Q: The target is a bacterial LCCL domain-containing protein: MKVVQDLIAYFDRRGKLSRRQLKKLLDQNSVASEAPPNMHGLCEKIGAVYYFRITGVIEGQLWGTDIYSGDSALGAAAVHVGLLKPGKTGIFRVTVVTPPEKFPGTERNGVTSTEYGSYQYAWQLAAV

The starting nanobody is: QVQLQESGGGLVQAGGSLRLSCAASGNVYSLFLAGWYRQAPGKERELVAGITRDGDTGYADSVKGRFTISRDNAKNTVYLQMNSLKPEDTAVYYCAVIAILNRLDLRFGDYWGQGTQVTVSS

The predicted pose of the binder on its target:
């Protein structure tokens, strides 16, 4: 089941899939997984894409702004970045990206992220 | 229930061509997305080519210009034309589809073929 995510992500990233149909597909079958707490062990390939069902929280360790370090909490990131309110659940595209030189700490949407220097793993969220 | 029937694999000399076919049958309305994957011994399965319902195509860098994916919507069939084959193309090739099973409520299913061996001799 996880393998078809590559096919979906390829065309999704290029804007070639209807948003309504993609959302319906992800919502009704097992392509979107329940989110892990963070991206530990999932960031080894730059450009990897995951579809996760995430519940927003205000707690958890979070480093960065818009681009988050590998061990940052997914639920906190979703609230911090402004895509999800605390306690709400949605499906998000998580993309492993080239780590920035540093991870700025900020306070956004009731969540505080911590500044960190360099770290070898990074990712970002987008709405589907 | 949907079945995928793959065909067209085999042994071919480097520089040669093969055409793979993947026909979907059973309770299927249409193919929303389809693709071909391959897996060489000791390697992870990789996406080789994909095609959307609207005919948009995409390819792995290693096969661009040599492979062409296409579809026949009337037959719910997906094809992979493989030209200028190289020994590194040797793998089991798998058809994968995301099918629309019911148009009215847009119900989906995902399916895999059994795989077909492609062996390219040097």
């Amino acid at each position: 089941m996880k393998v078809v995510q590559d096919l979906i992500a390829y065309f999704d990233r290029r804007g070639k899939l209807s948003r309504r149909q993609l959302k319906k597909l992800l919502d009704q079958n097992s392509v979107a997984s329940e989110a892990p707490p963070n991206m530990h062990g999932l960031c080894e390939k730059i450009g990897a894409v995951y579809y996760f069902r995430i519940t927003g929280v205000i707690e958890g360790q979070l480093w960065g702004t818009d681009i988050y370090s590998g061990d940052s909490a997914l639920g906190a990131a979703a609230v911090h970045v402004g895509l999800l309110k605390p306690g709400k659940t949605g499906i998000f595209r998580v993309t492993v990206v080239t780590p920035p030189e540093k991870f700025p700490g900020t306070e956004r949407n009731g969540v505080t992220s911590t500044e960190y220097g360099s770290y070898q793993y990074a990712w970002q969220l987008a709405a589907v | 229930q949907v079945q995928l029937q793959e065909s067209g694999g085999g042994l071919v000399q480097a520089g040669g061509s093969l055409r793979l076919s993947c026909a979907a049958s059973g309770n299927v309305y249409s193919l929303f997305l389809a693709g071909w994957y391959r897996q060489a011994p000791g390697k992870e399965r990789e996406l080789v080519a994909g095609i959307t319902r609207d005919g948009d195509t995409g390819y792995a860098d290693s096969v661009k210009g040599r492979f062409t994916i296409s579809r026949d919507n009337a037959k719910n069939t997906v094809y992979l034309q493989m030209n200028s084959l190289k020994p590194e193309d040797t793998a089991v090739y798998y058809c994968a589809v995301i099918a629309i099973l019911n148009r009215l409520d847009l119900r989906f299913g995902d399916y895999w073929g059994q795989g077909t061996q492609v062996t390219v001799s040097s």

A: All the structures and binding outcomes discussed here are computed predictions, not measurements.

Q: With each chain numbered sequentially, the first candidate makes the binder changes L33M, D56K and Y59F. What happens?

A: They are predicted to destabilize the complex severely. In the starting design, L33 in CDR1 nestles against target L7, I8, F11 and L17, while in CDR2, D56 forms a salt bridge with target K16 and Y59 grazes target Y10. A lysine at 56 might repel K16, but the candidate cannot be placed reliably on the target, and no single change can be blamed. The starting design remains the incumbent.

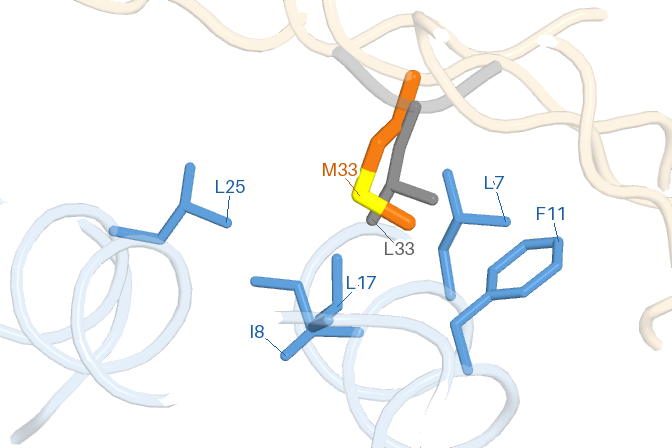
L33M beside target L7, I8, F11, L17 and L25, with the old side chain gray, the new one orange and target residues blue. Throughout, dashed lines are the polar contacts of just the one model drawn; the text counts only contacts that most of the models share.

Q: What does T57D do in CDR2?

A: It is predicted to be tolerated, without benefit. Threonine and aspartate both merely brush target F11, which may be why the added charge matters little. The incumbent stays.

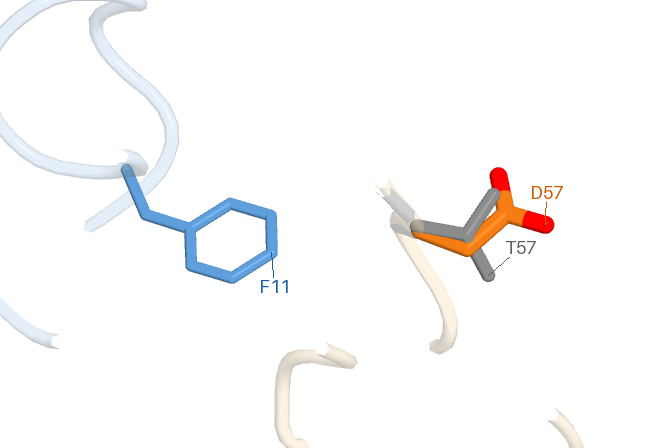
T57D near target F11.

Q: How about T52F, R53T and D110R together?

A: The predicted effect is neutral, so none is kept. In CDR2, F52 extends threonine's contact with target F11 to K16 and L17, while T53 loses a faint touch on target Q21. In CDR3, R110 rests against target V4 and hydrogen-bonds to the backbone of target N29. Binder L33, however, loses target L17. Gains and costs may be cancelling.

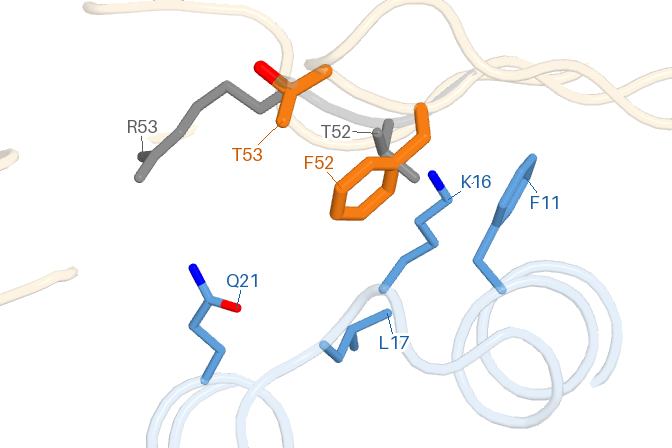
T52F and R53T with target F11, K16, L17 and Q21.

Q: And D110L alone?

A: This change is predicted to stabilize the complex. Where aspartate hardly reaches target V4, leucine lies against both V4 and N29, and binder framework residue Y37 gains a hydrogen bond to target D6. A nonpolar side chain plausibly suits the neighbouring valine better than a charged one. The candidate becomes the incumbent.

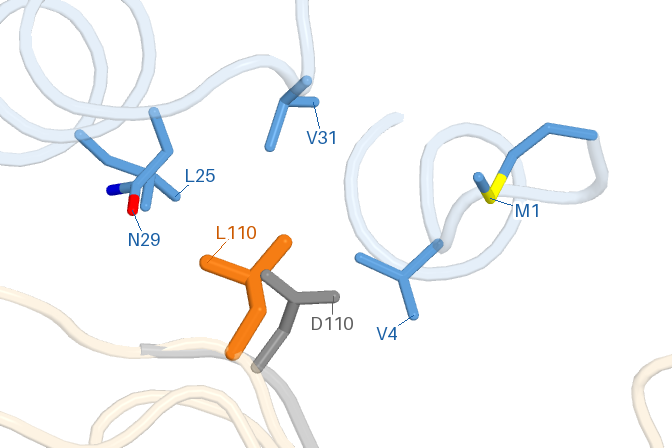
D110L among target M1, V4, L25, N29 and V31.

Q: What does T57D do on this background?

A: Again the predicted effect is neutral. Either side chain only skims target F11, and the change is not retained.

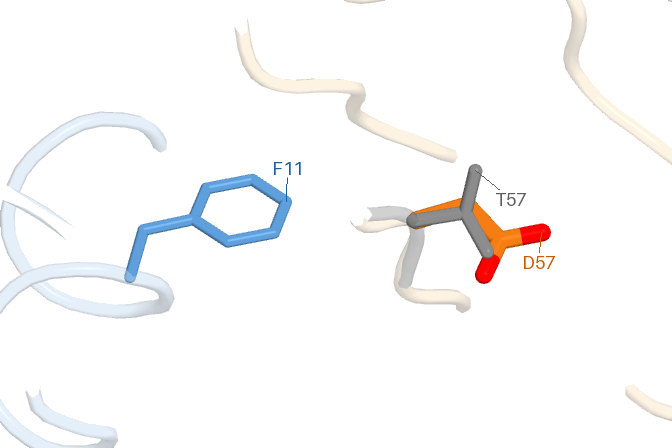
T57D alongside target F11.

Q: What comes of G35R, G58K and R107K?

A: The combination is predicted to be very damaging. In the incumbent, G35 in CDR1 lightly touches target L7, G58 in CDR2 target Y10 and F11, and R107 in CDR3 target Q28. Long, charged replacements for the glycines may fit poorly against that hydrophobic helix, but there is no dependable model of the new contacts to confirm it. All three are discarded.

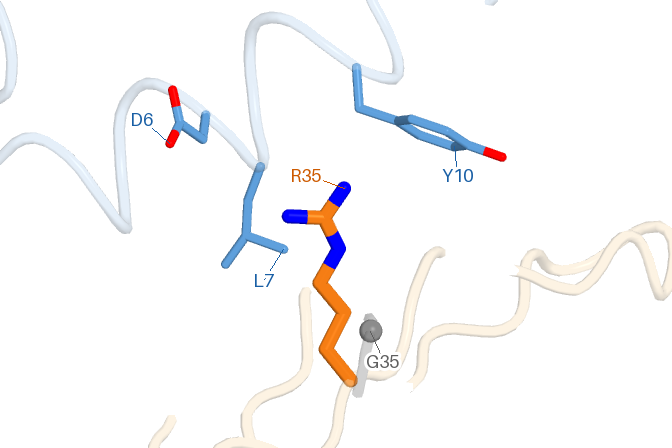
G35R with target D6, L7 and Y10.

Q: How does L110Y fare?

A: Its predicted effect is negative, so leucine stays. Tyrosine keeps target V4 but trades N29 for V31. Elsewhere in CDR3, L106 loses its backbone hydrogen bond to target Q28, and F108 its contact with target Q21. The larger ring may be nudging the loop out of position.

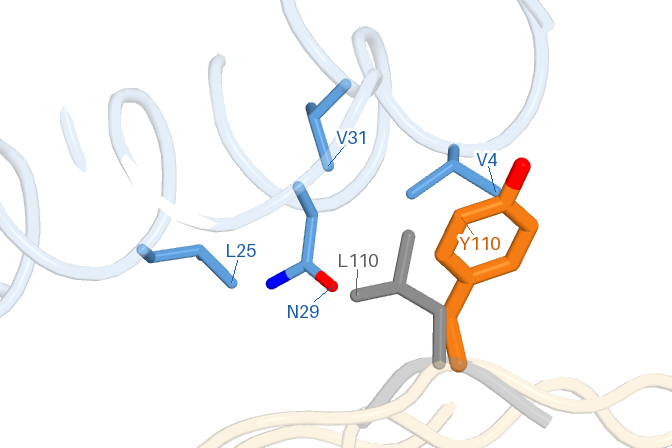
L110Y with target V4, L25, N29 and V31.

Q: What about T52F by itself?

A: It is predicted to be advantageous and joins D110L in the incumbent. Threonine meets only target F11, whereas phenylalanine spans F11, K16 and L17, probably covering more nonpolar surface, including the lysine's hydrocarbon stem. Binder D54 and D56 gain salt bridges to target K16 and R14 respectively, although binder Y37 lets go of target D6. The accompanying changes may have masked this benefit earlier.

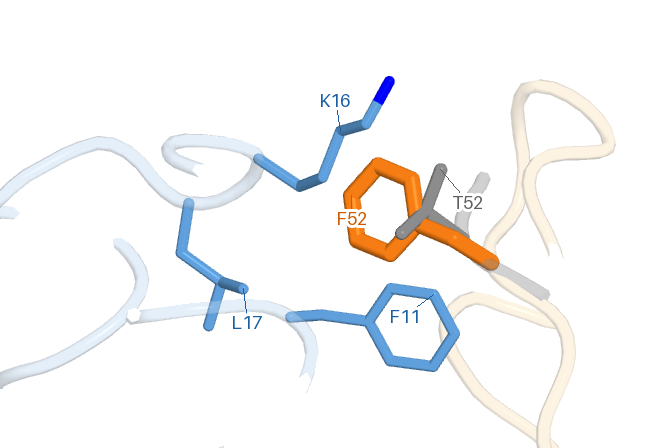
T52F beside target F11, K16 and L17.

Q: Next come D56S, T57D and R107I. What is the result?

A: Together they are predicted to stabilize the complex, and all three enter the incumbent. The contacts do not explain why. S56 gives up the salt bridges to target R14 and K16, D57 remains marginal at target Y10 and F11, and I107 grazes target Q28 just as arginine does. Binder L33 also loses target L7. No one change can take the credit.

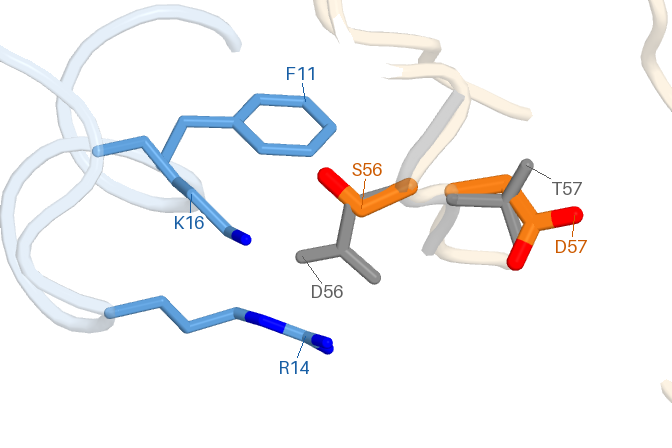
D56S and T57D with target F11, R14 and K16.

Q: What does L104W do in CDR3?

A: The change is predicted to be damaging and is dropped. Leucine just reaches target R20, while tryptophan finds no lasting partner. Binder L110 loses target M1, though hydrogen bonds to target D6 and N29 appear, so the contacts offer no clear cause.

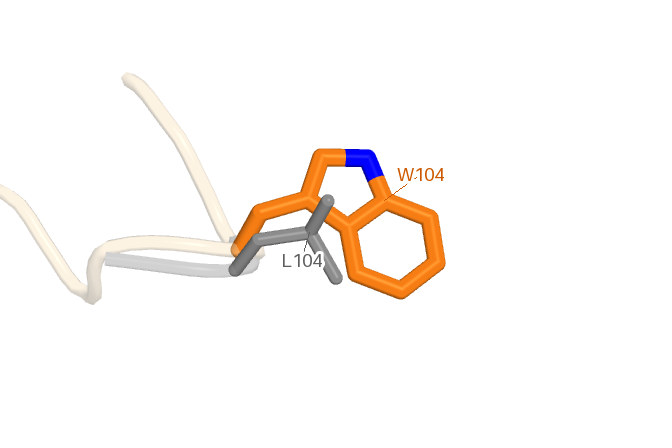
L104W, with no target residue close enough to be drawn.

Q: And F52D?

A: The predicted effect is strongly negative. Aspartate retains target F11 but loses K16 and L17. Binder S56 gains a hydrogen bond to target K16, but binder D54 loses its salt bridge there. A short, charged group seems a poor substitute for a ring on this largely nonpolar patch. F52 stays.

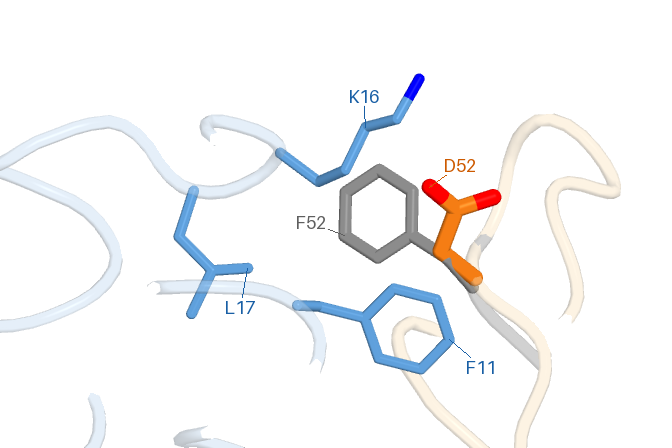
F52D near target F11, K16 and L17.

Q: How does F52W compare with the incumbent?

A: It is predicted to destabilize the complex greatly and is not kept. Tryptophan still meets target F11, K16 and L17, yet over in CDR3, L106 loses its packing against target R20, Q21 and K24. The bulkier ring may shift how the whole nanobody sits, preserving local contacts at the expense of distant ones.

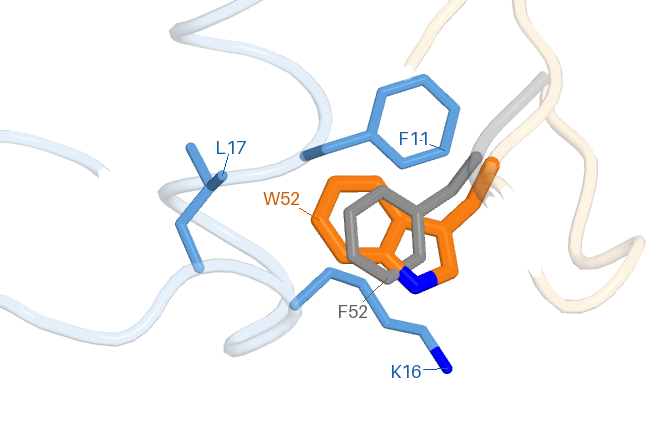
F52W with target F11, K16 and L17.

Q: What happens with L33F in CDR1?

A: It is predicted to be highly damaging. The incumbent's leucine sits against target I8 and F11, whereas the candidate has no trustworthy placement on the target. The space may be too tight for a rigid ring, and leucine is retained.

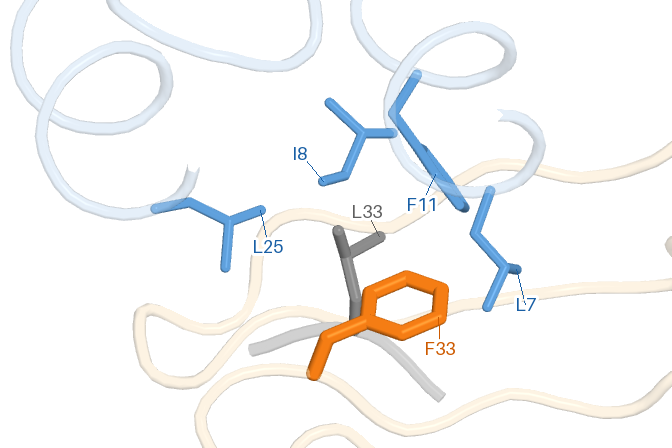
L33F among target L7, I8, F11 and L25.

Q: What about combining F52D, R53I and I107R?

A: The predicted effect is sharply negative, leaving the incumbent in place. D52 again holds only target F11, and the salt bridge from binder D54 to target K16 disappears. I53 loses arginine's slight contact with target Q21, and position 107 still just brushes target Q28. Given its effect alone, F52D could account for the result.

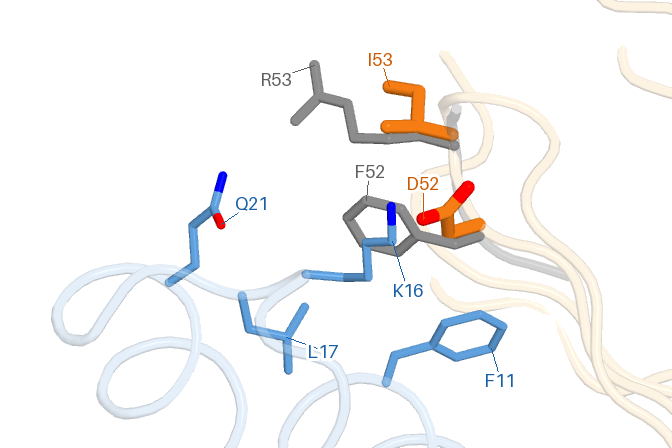
F52D and R53I with target F11, K16, L17 and Q21.

Q: And G35W, G58F and G109T?

A: These are predicted to destabilize the complex badly, and none is kept. Unlike the glycines, W35 presses against target V4 and L7, and F58 against target L7 and Y10. Position 109 in CDR3 stays marginal at target N29. But binder L33 loses target I8, and binder Y37 loses both its packing and its hydrogen bond with target V3. The added bulk appears to displace more valuable contacts than it creates.

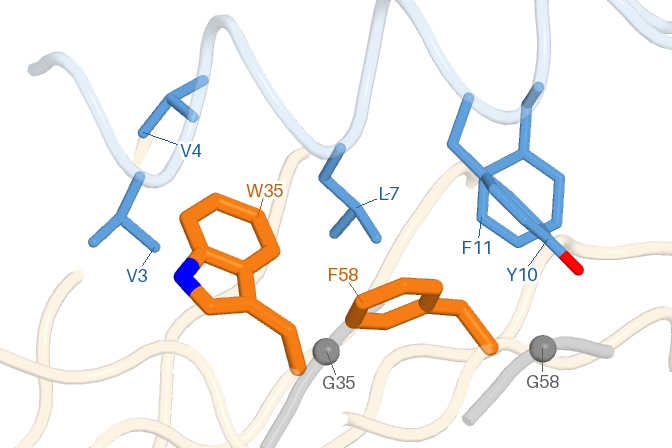
G58F and G35W with target V3, V4, L7, Y10 and F11.

Q: What does D54Q do in CDR2?

A: It is predicted to be damaging, so aspartate stays. D54 lies against target K16 and forms a salt bridge with it, whereas neutral glutamine makes no persistent target contact. This suggests that the negative charge matters here.

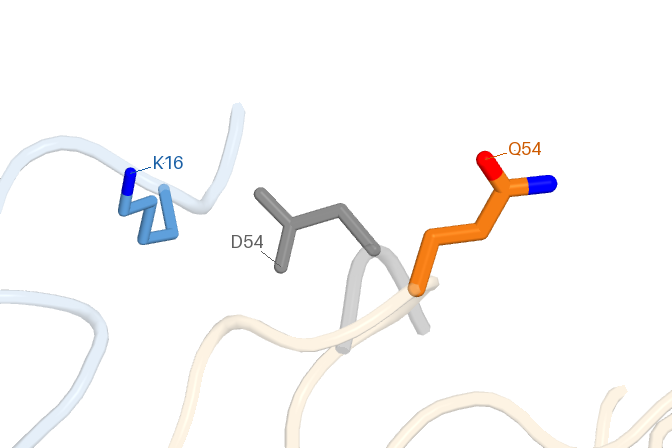
D54Q near target K16.

Q: Which design is best overall?

A: The incumbent carrying T52F, D56S, T57D, R107I and D110L. Together these changes are predicted to stabilize the complex greatly relative to the start, and the interface is modelled with confidence.

Its sequence is: QVQLQESGGGLVQAGGSLRLSCAASGNVYSLFLAGWYRQAPGKERELVAGIFRDGSDGYADSVKGRFTISRDNAKNTVYLQMNSLKPEDTAVYYCAVIAILNRLDLIFGLYWGQGTQVTVSS

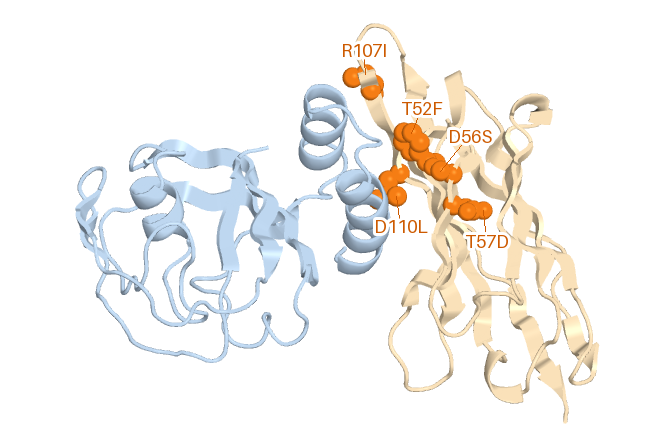
The whole final complex, with the target pale blue, the binder pale orange and side chains that differ from the start as orange spheres.

Q: What does this target want from a binder?

A: The predictions favor well-sized hydrophobic side chains across its helices and adjoining loops. The clearest cases are phenylalanine at binder position 52, covering target F11, K16 and L17, and leucine at 110, against target M1, V4 and N29. They also favor aspartate at 54, opposite target K16, whereas the salt bridges from binder position 56 appear dispensable.

The rest of the modelled interface uses residues present from the start. In CDR1, F32 meets target L17 and Q21, and L33 meets target I8 and F11. Framework Y37, L47 and W112 cover target V3, V4, D6 and L7. In CDR3, I98 bridges target I8 and L25, while L106 and F108 lie along the target helix from R20 to L25 and make backbone hydrogen bonds to the following loop. Of these, only L33 is varied, so the best side chains for the others remain unknown.

The predictions disfavor aspartate at 52, glutamine at 54, and oversized replacements: phenylalanine at 33, tryptophan at 52 or 104, and tyrosine at 110. They also favor keeping glycine at 35 and 58, although that evidence comes only from combined changes.